Tuning a nanobody against a Thioalkalivibrio thioredoxin

The target is a thioredoxin from Thioalkalivibrio, and the binder is a 118-residue nanobody. The structures and effects on binding described here all come from computation, not experiment.

Target sequence: MSQSSSADKPGASGDLPALDAGGFHHRLQEVPGAAVVLFTRRGCSACHAMGDALRRWQVEGDAPALFCVDAEVDTALVREFEVFHLPALFVFVDGEYHGPLQTPPRVPLLRQALQARLRLPPEEAP

Starting nanobody: QVQLQESGGGLVQAGGSLRLSCAASGTTFSDYDMGWYRQAPGKERELVAGITSDGWIIYADSVKSRFTISRDNAKNTVYLQMNSLKPEDTAVYYCAAKTWDGGFKEYWGQGTQVTVSS

Folding the sequences together gives this model.
């Protein structure tokens, strides 16, 4: 039974793919199904905890597509989604805004929150 | 648990200034991310300014450079200093608080009216 080690994959060091204002909507429309976007900033311990939980979820194998936005760099996205509480998580389905996730940073709760959000109709984007 | 009370609204002429205050009742105000929203008649409520518990600040483009958000954790109060007011700033202004305390918590004040006459 062979597995690639994390040292064998470029970008598999645990970082989530980053989105910026220029590519945000285009990239998400390339993702079929559910995607979850983390808005985060450096120096935010709750953001680190959420990032760690999302990376653990990827390892468990049933995570949706996961992305991050640096809220200190991409101020246009921060304003578009009216983010002032970090970390912030938003769900997109087939590239369209679906709604926020509000959950503690633990994989079972993230999984449960996503499933609950997906059963609801999409909300209007902020 | 947490109650928010806005004050400082009123009628002011264009070009004038107002300072809104939002007093919070609670023992952990320093842990809250605080925000000001506004809602004009017939429009969606919109974020005006936000300040996190550790001091990170965001403004809507329409108010940047004219409005200043600040917080005083010793007084459990967040402020919005509004300068160079315009008629389009007329709205009900709401204070909001967000935090994690055994789960996500979100609290809203009842709002304060700001009216800017030309």

Residues are numbered sequentially along each chain, without an antibody numbering scheme. The site on the target combines helix residues Val78 and Arg79 with loop residues including Arg41, Ala71, Glu82 through Pro87, and Gln102. It offers both nonpolar surface and charged groups. Each variant is compared with the parent sequence, meaning the best design up to that point.

1. Binder Lys98, in CDR3, lies against target Phe84 and His85. With K98Y, is binding tightened or loosened? Prediction: Greatly loosened, by the look of it. No reliable complex emerges. A rigid ring may fit poorly where the slender, flexible lysine runs alongside two target rings.

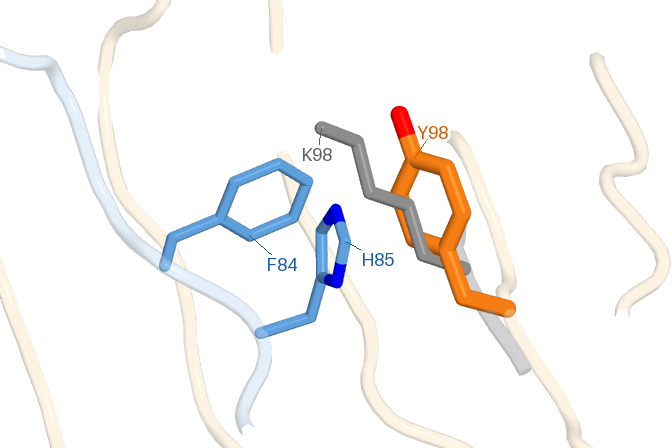
K98Y beside target Phe84 and His85, with the old side chain gray, the new one orange and target residues blue. Throughout, dashed lines are the polar contacts of just the one model drawn; the text goes by what most predictions agree on, which may be fewer bonds.

2. Binder Gly35, in CDR1, just grazes target Phe84. Would G35D hurt the binder's grip? Prediction: Yes, it would weaken binding severely. The nanobody cannot be placed with confidence, plausibly because burying a carboxylate beside a nonpolar ring is costly.

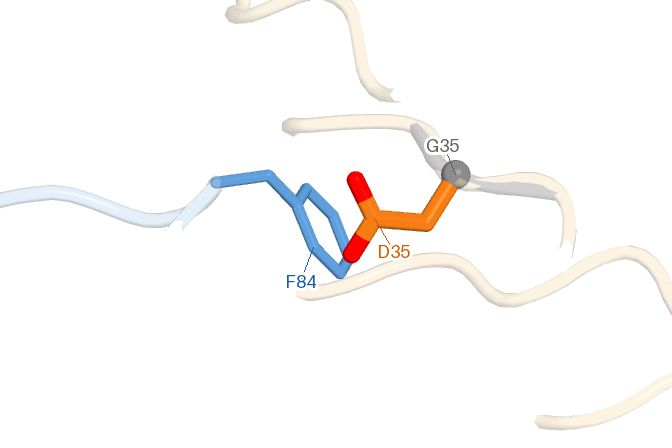
G35D laid onto the parent's pose, near target Phe84.

3. Binder Phe104, in CDR3, rests on target His85 and Gln102. What happens to binding with F104D? Prediction: It gets much weaker. The bound arrangement becomes uncertain. A short, charged side chain probably cannot replace the broad packing surface of a ring.

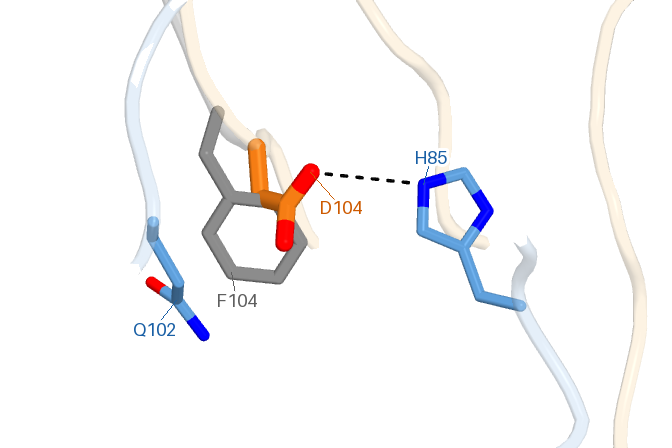
F104D with target His85 and Gln102.

4. Binder Asp54, in CDR2, forms a salt bridge with target Arg41. Does D54H tighten or loosen binding? Prediction: It loosens it sharply. No dependable binding mode appears. Histidine lacks the negative charge that complements arginine, which is the likely cause.

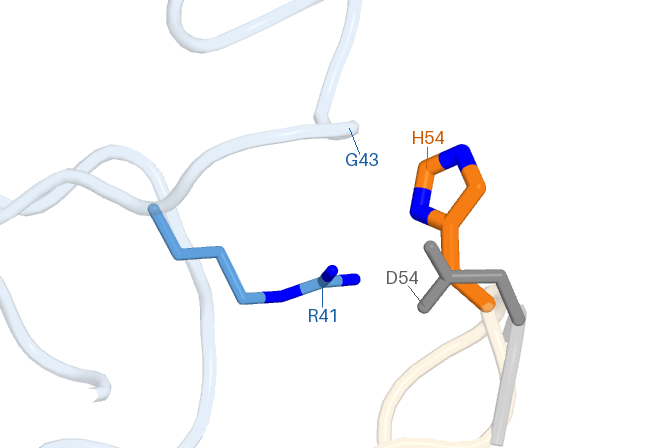
D54H laid onto the parent's pose, near target Arg41 and Gly43.

5. In CDR3, binder Trp100 contacts target Gln102, Thr103 and Pro104, while binder Phe104 meets target His85 and Gln102. Would W100D with F104H hurt the grip? Prediction: No, it would improve it, and both substitutions are carried forward. Binder His104 takes over contact with target Thr103 and Pro104, while binder Asp100 only brushes target Ala46, Leu86 and Pro87. Binder Asp33 moves its hydrogen bond from target His85 to the Leu86 backbone. The loop may settle better while keeping a ring at position 104, but neither substitution can be credited alone.

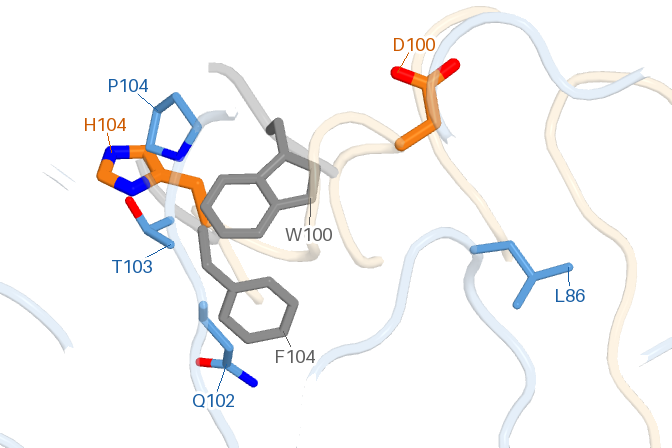
W100D and F104H, with the old binder laid onto the new pose, near target Leu86, Gln102, Thr103 and Pro104.

6. Binder Gly102, in CDR3, lightly touches target Met50, His85, Pro87 and Leu101 through Thr103. What does G102V do to binding? Prediction: Binding gets far weaker. There is no trustworthy complex to inspect. Valine may crowd this spot or prevent a backbone turn that glycine allows.

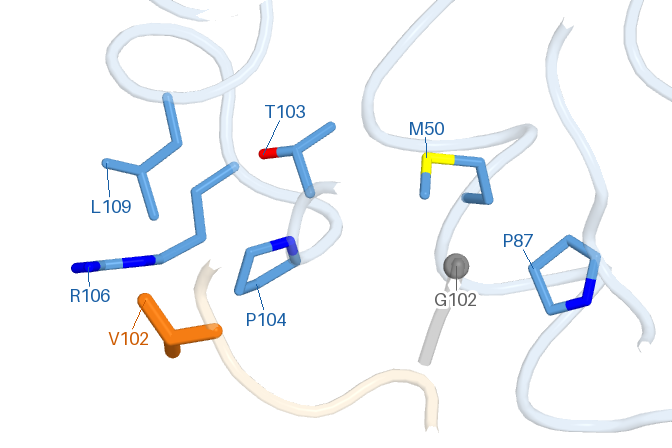
G102V laid onto the parent's pose, among target residues including Met50, Pro87 and Thr103.

7. Binder Asp54 still pairs with target Arg41. With D54A, is binding tightened or loosened? Prediction: Loosened, and by a lot. The binder finds no convincing placement. Since small alanine fares as poorly as histidine does, the missing charge is a likelier explanation than crowding.

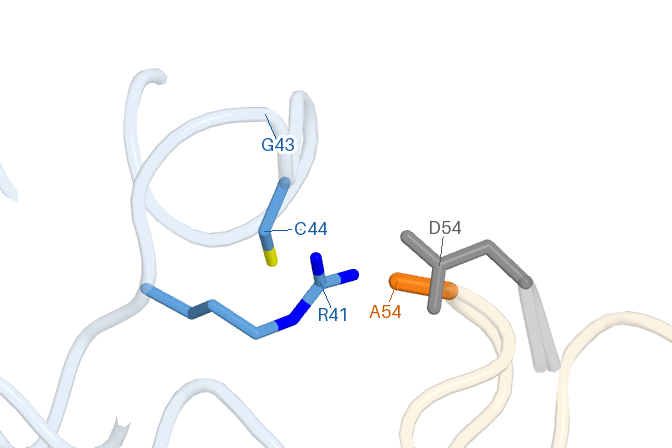
D54A laid onto the parent's pose, near target Arg41, Gly43 and Cys44.

8. In CDR3, binder Gly103 skims target His85 and Gln102, and binder His104 sits against target Thr103 and Pro104. Would G103L with H104Q hurt the grip? Prediction: Yes, it would weaken binding. The leucine makes no lasting contact, and the glutamine lies against target Gln102 instead. Binder Asp33 returns its hydrogen bond from the target Leu86 backbone to His85. Losing the ring, the glycine's flexibility or both may be responsible.

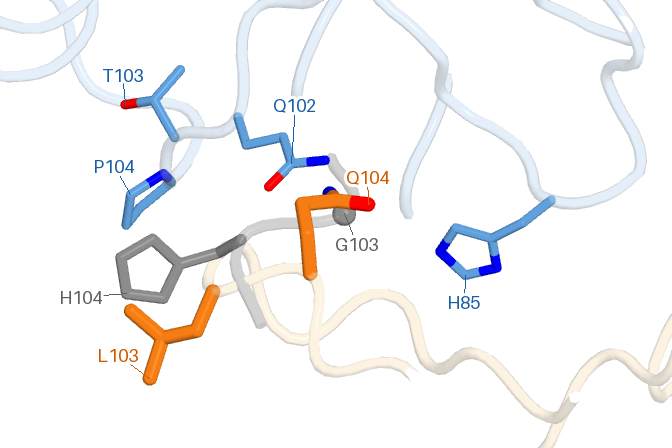
G103L and H104Q with target His85, Gln102, Thr103 and Pro104.

9. In CDR2, binder Ile58 leans on target Val78 and Arg79, and binder Tyr59 just reaches that arginine. What happens if we go with I58L and Y59R? Prediction: Binding gets weaker. The leucine retains only target Val78, the new arginine finds no stable partner, and binder Trp56 loses its contact with Val78. Altered branching could disturb the packing, or the added positive charge could be unwelcome near target Arg79.

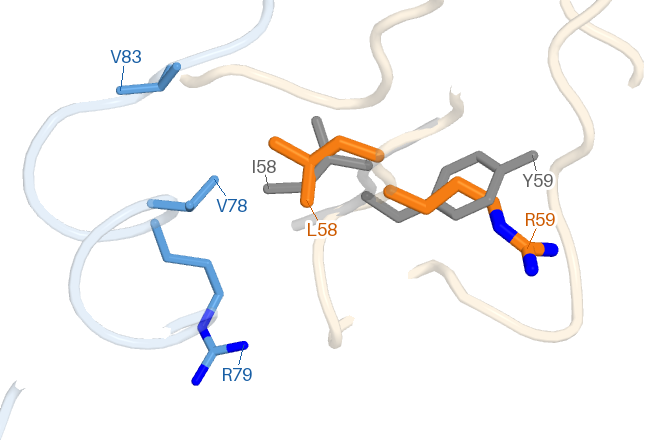
I58L and Y59R with target Val78, Arg79 and Val83.

10. Binder Gly35 borders target Phe84, and binder Gly102 grazes the patch around target Met50 and Pro87. With G35K and G102F, is binding tightened or loosened? Prediction: Drastically loosened, it seems. No well-defined complex results. Both substitutions put large side chains where there may be little room, and either could suffice.

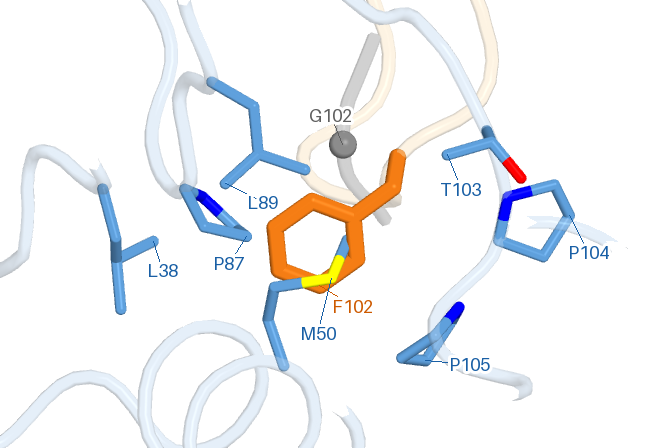
G102F laid onto the parent's pose, among target residues including Leu38, Met50, Pro87 and Leu89.

11. In CDR3, binder Ala96 makes glancing contact with target Phe84, and binder Gly102 lies near target Met50 and Pro87. Would A96Y with G102D hurt the grip? Prediction: Yes, badly. The binder's position is left unresolved. Tyrosine may crowd target Phe84, and aspartate brings charge to a partly nonpolar patch, but their effects cannot be separated.

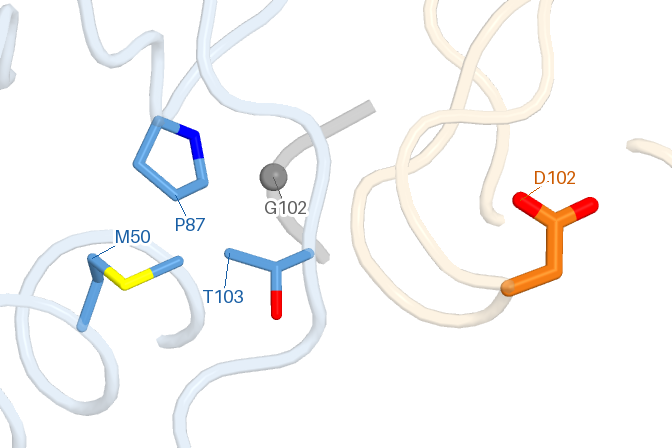
G102D laid onto the parent's pose, near target Met50, Pro87 and Thr103.

12. Binder Trp56, in CDR2, spans target Arg41, Ala71, Val78 and Leu86, while binder Gly103 brushes target His85 and Gln102. What happens to binding with W56L and G103Q? Prediction: It gets much weaker. No new contacts can be assigned reliably. Leucine probably cannot cover the surface that tryptophan does, though replacing the glycine may also contribute.

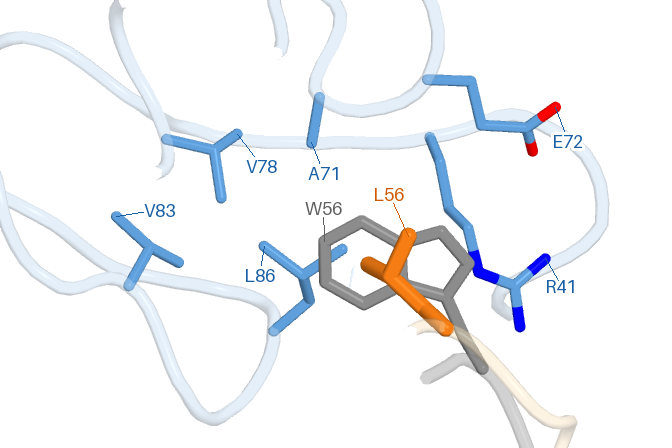
W56L among target residues including Arg41, Ala71, Val78 and Leu86.

13. Binder Ile58 rests against the target helix at Val78 and Arg79. With I58T, is binding tightened or loosened? Prediction: Tightened, by the look of it, so I58T joins the parent sequence. Threonine contacts target Phe84 instead of the helix. It keeps isoleucine's branching near the backbone but is smaller, which may allow a closer fit around that ring.

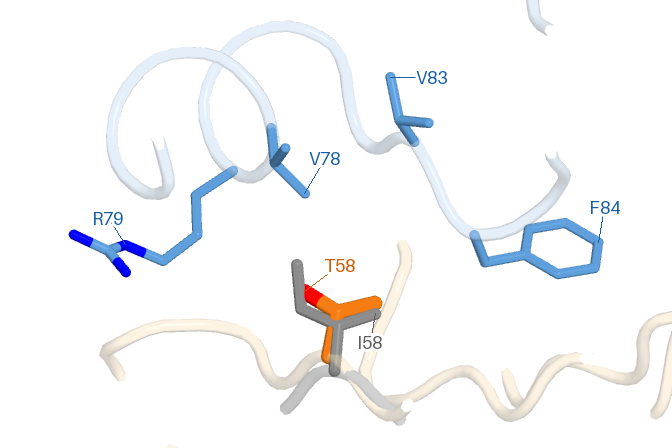
I58T with target Val78, Arg79, Val83 and Phe84.

14. Binder Asp33, in CDR1, lies against target Phe84 and His85 and hydrogen-bonds to the Leu86 backbone. Would D33S hurt the grip? Prediction: No, it would improve it, and the substitution is kept. Serine holds both ring contacts but gives up the hydrogen bond. The contacts alone do not explain the gain, though a small neutral group may be easier to bury than a carboxylate.

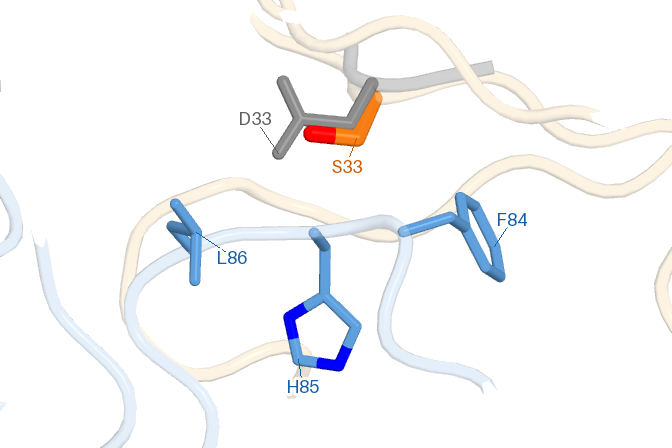
D33S with target Phe84, His85 and Leu86.

15. Binder Trp56 now covers target Phe84 as well as Arg41, Ala71, Val78 and Leu86, and binder Asp100 touches target Ala46. What happens if we go with W56L and D100R? Prediction: Binding gets far weaker. A credible complex is lacking. Both variants containing W56L fare very poorly, which suggests that the large ring matters, but neither isolates it, and here the charge reversal could also be costly.

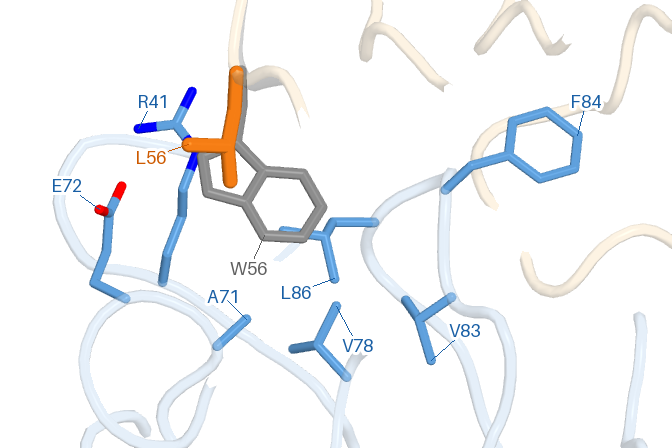
W56L laid onto the parent's pose, among target residues including Arg41, Ala71, Val78, Phe84 and Leu86.

16. Binder Gly35 remains in faint contact with target Phe84. With G35A, is binding tightened or loosened? Prediction: Seemingly neither, so the parent sequence keeps glycine. Alanine sits against the target ring without evident benefit. There appears to be room for a methyl group, even though the larger, charged aspartate is poorly tolerated.

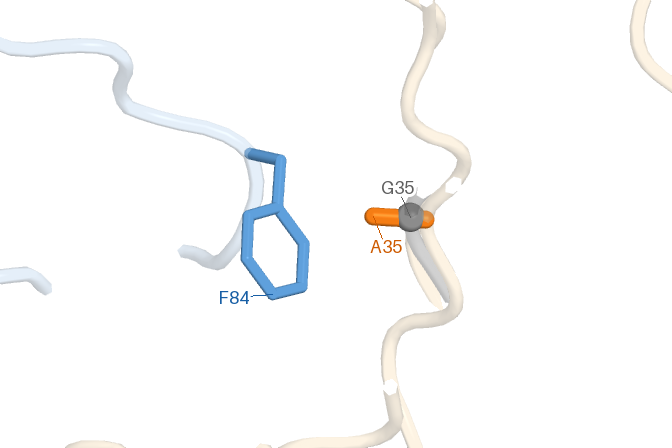
G35A beside target Phe84.

17. Binder Thr58 contacts target Phe84. Would T58L hurt the grip? Prediction: Yes, it would weaken binding greatly. Leucine leaves that ring for target Val78 and Arg79. This agrees with variants 9 and 13, and suggests that a compact side chain suits this position better than a longer one reaching the helix.

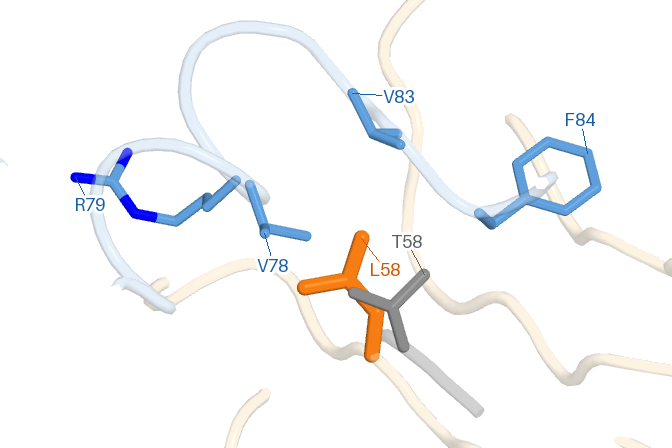
T58L with target Val78, Arg79, Val83 and Phe84.

18. Binder Ser53, in CDR2, has no persistent target contact, and binder Asp101, in CDR3, only skims target Met50 and Thr103 through Pro105. What happens to binding with S53N and D101E? Prediction: It improves, and both substitutions are kept. Neither new side chain holds on to the target. Elsewhere, binder Ser33 and Asp100 gain hydrogen bonds to target His85, and binder His104 shifts from target Thr103 and Pro104 to Gln102. The benefit is probably indirect, through loop positioning, and cannot be assigned to either substitution.

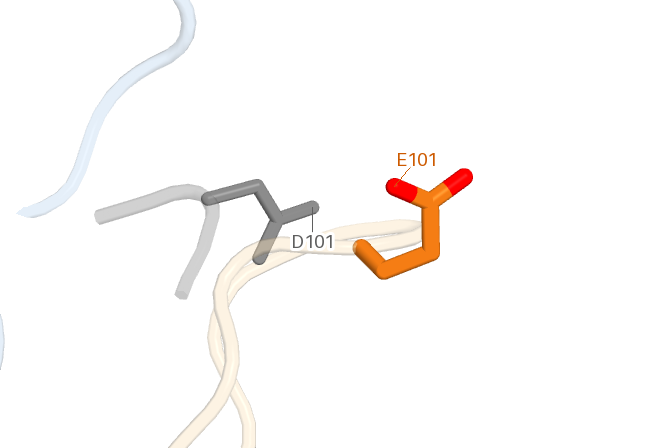
D101E, with the old binder laid onto the new pose and no target residue close enough to be drawn.

The best design overall is variant 18, which carries D33S, S53N, I58T, W100D, D101E and F104H. It is predicted to bind far better than the starting nanobody, and its interface is modelled with confidence.

Final sequence: QVQLQESGGGLVQAGGSLRLSCAASGTTFSDYSMGWYRQAPGKERELVAGITNDGWITYADSVKSRFTISRDNAKNTVYLQMNSLKPEDTAVYYCAAKTDEGGHKEYWGQGTQVTVSS

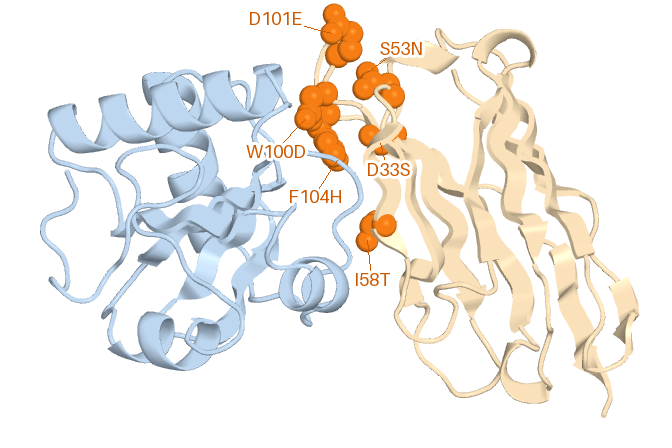
The whole final complex, with the target pale blue, the binder pale orange and side chains that differ from the start as orange spheres.

The predictions favor a binder that surrounds target Phe84 and His85 without crowding them. On the binder, this means a small neutral serine at 33, glycine or alanine at 35, a compact threonine at 58 and a flexible lysine at 98. Target Arg41 calls for a negative charge at binder position 54, and the neighbouring nonpolar surface appears to suit a broad tryptophan at 56. In the framework, binder Tyr37 and Leu47 also contact target Phe84, and binder Asp61 forms a salt bridge with target Arg79, although no variant tests these positions.

In CDR3, the predictions favor binder Asp100 together with His104, and glycine at 102 and perhaps 103. Binder Asn53 and Glu101 are favored as a pair, despite lacking steady contacts of their own. The changes to avoid are removing the charge at 54, placing aspartate at 35 or 104, tyrosine at 98 or leucine at 58, adding bulk at 102 and, probably, shrinking the tryptophan at 56.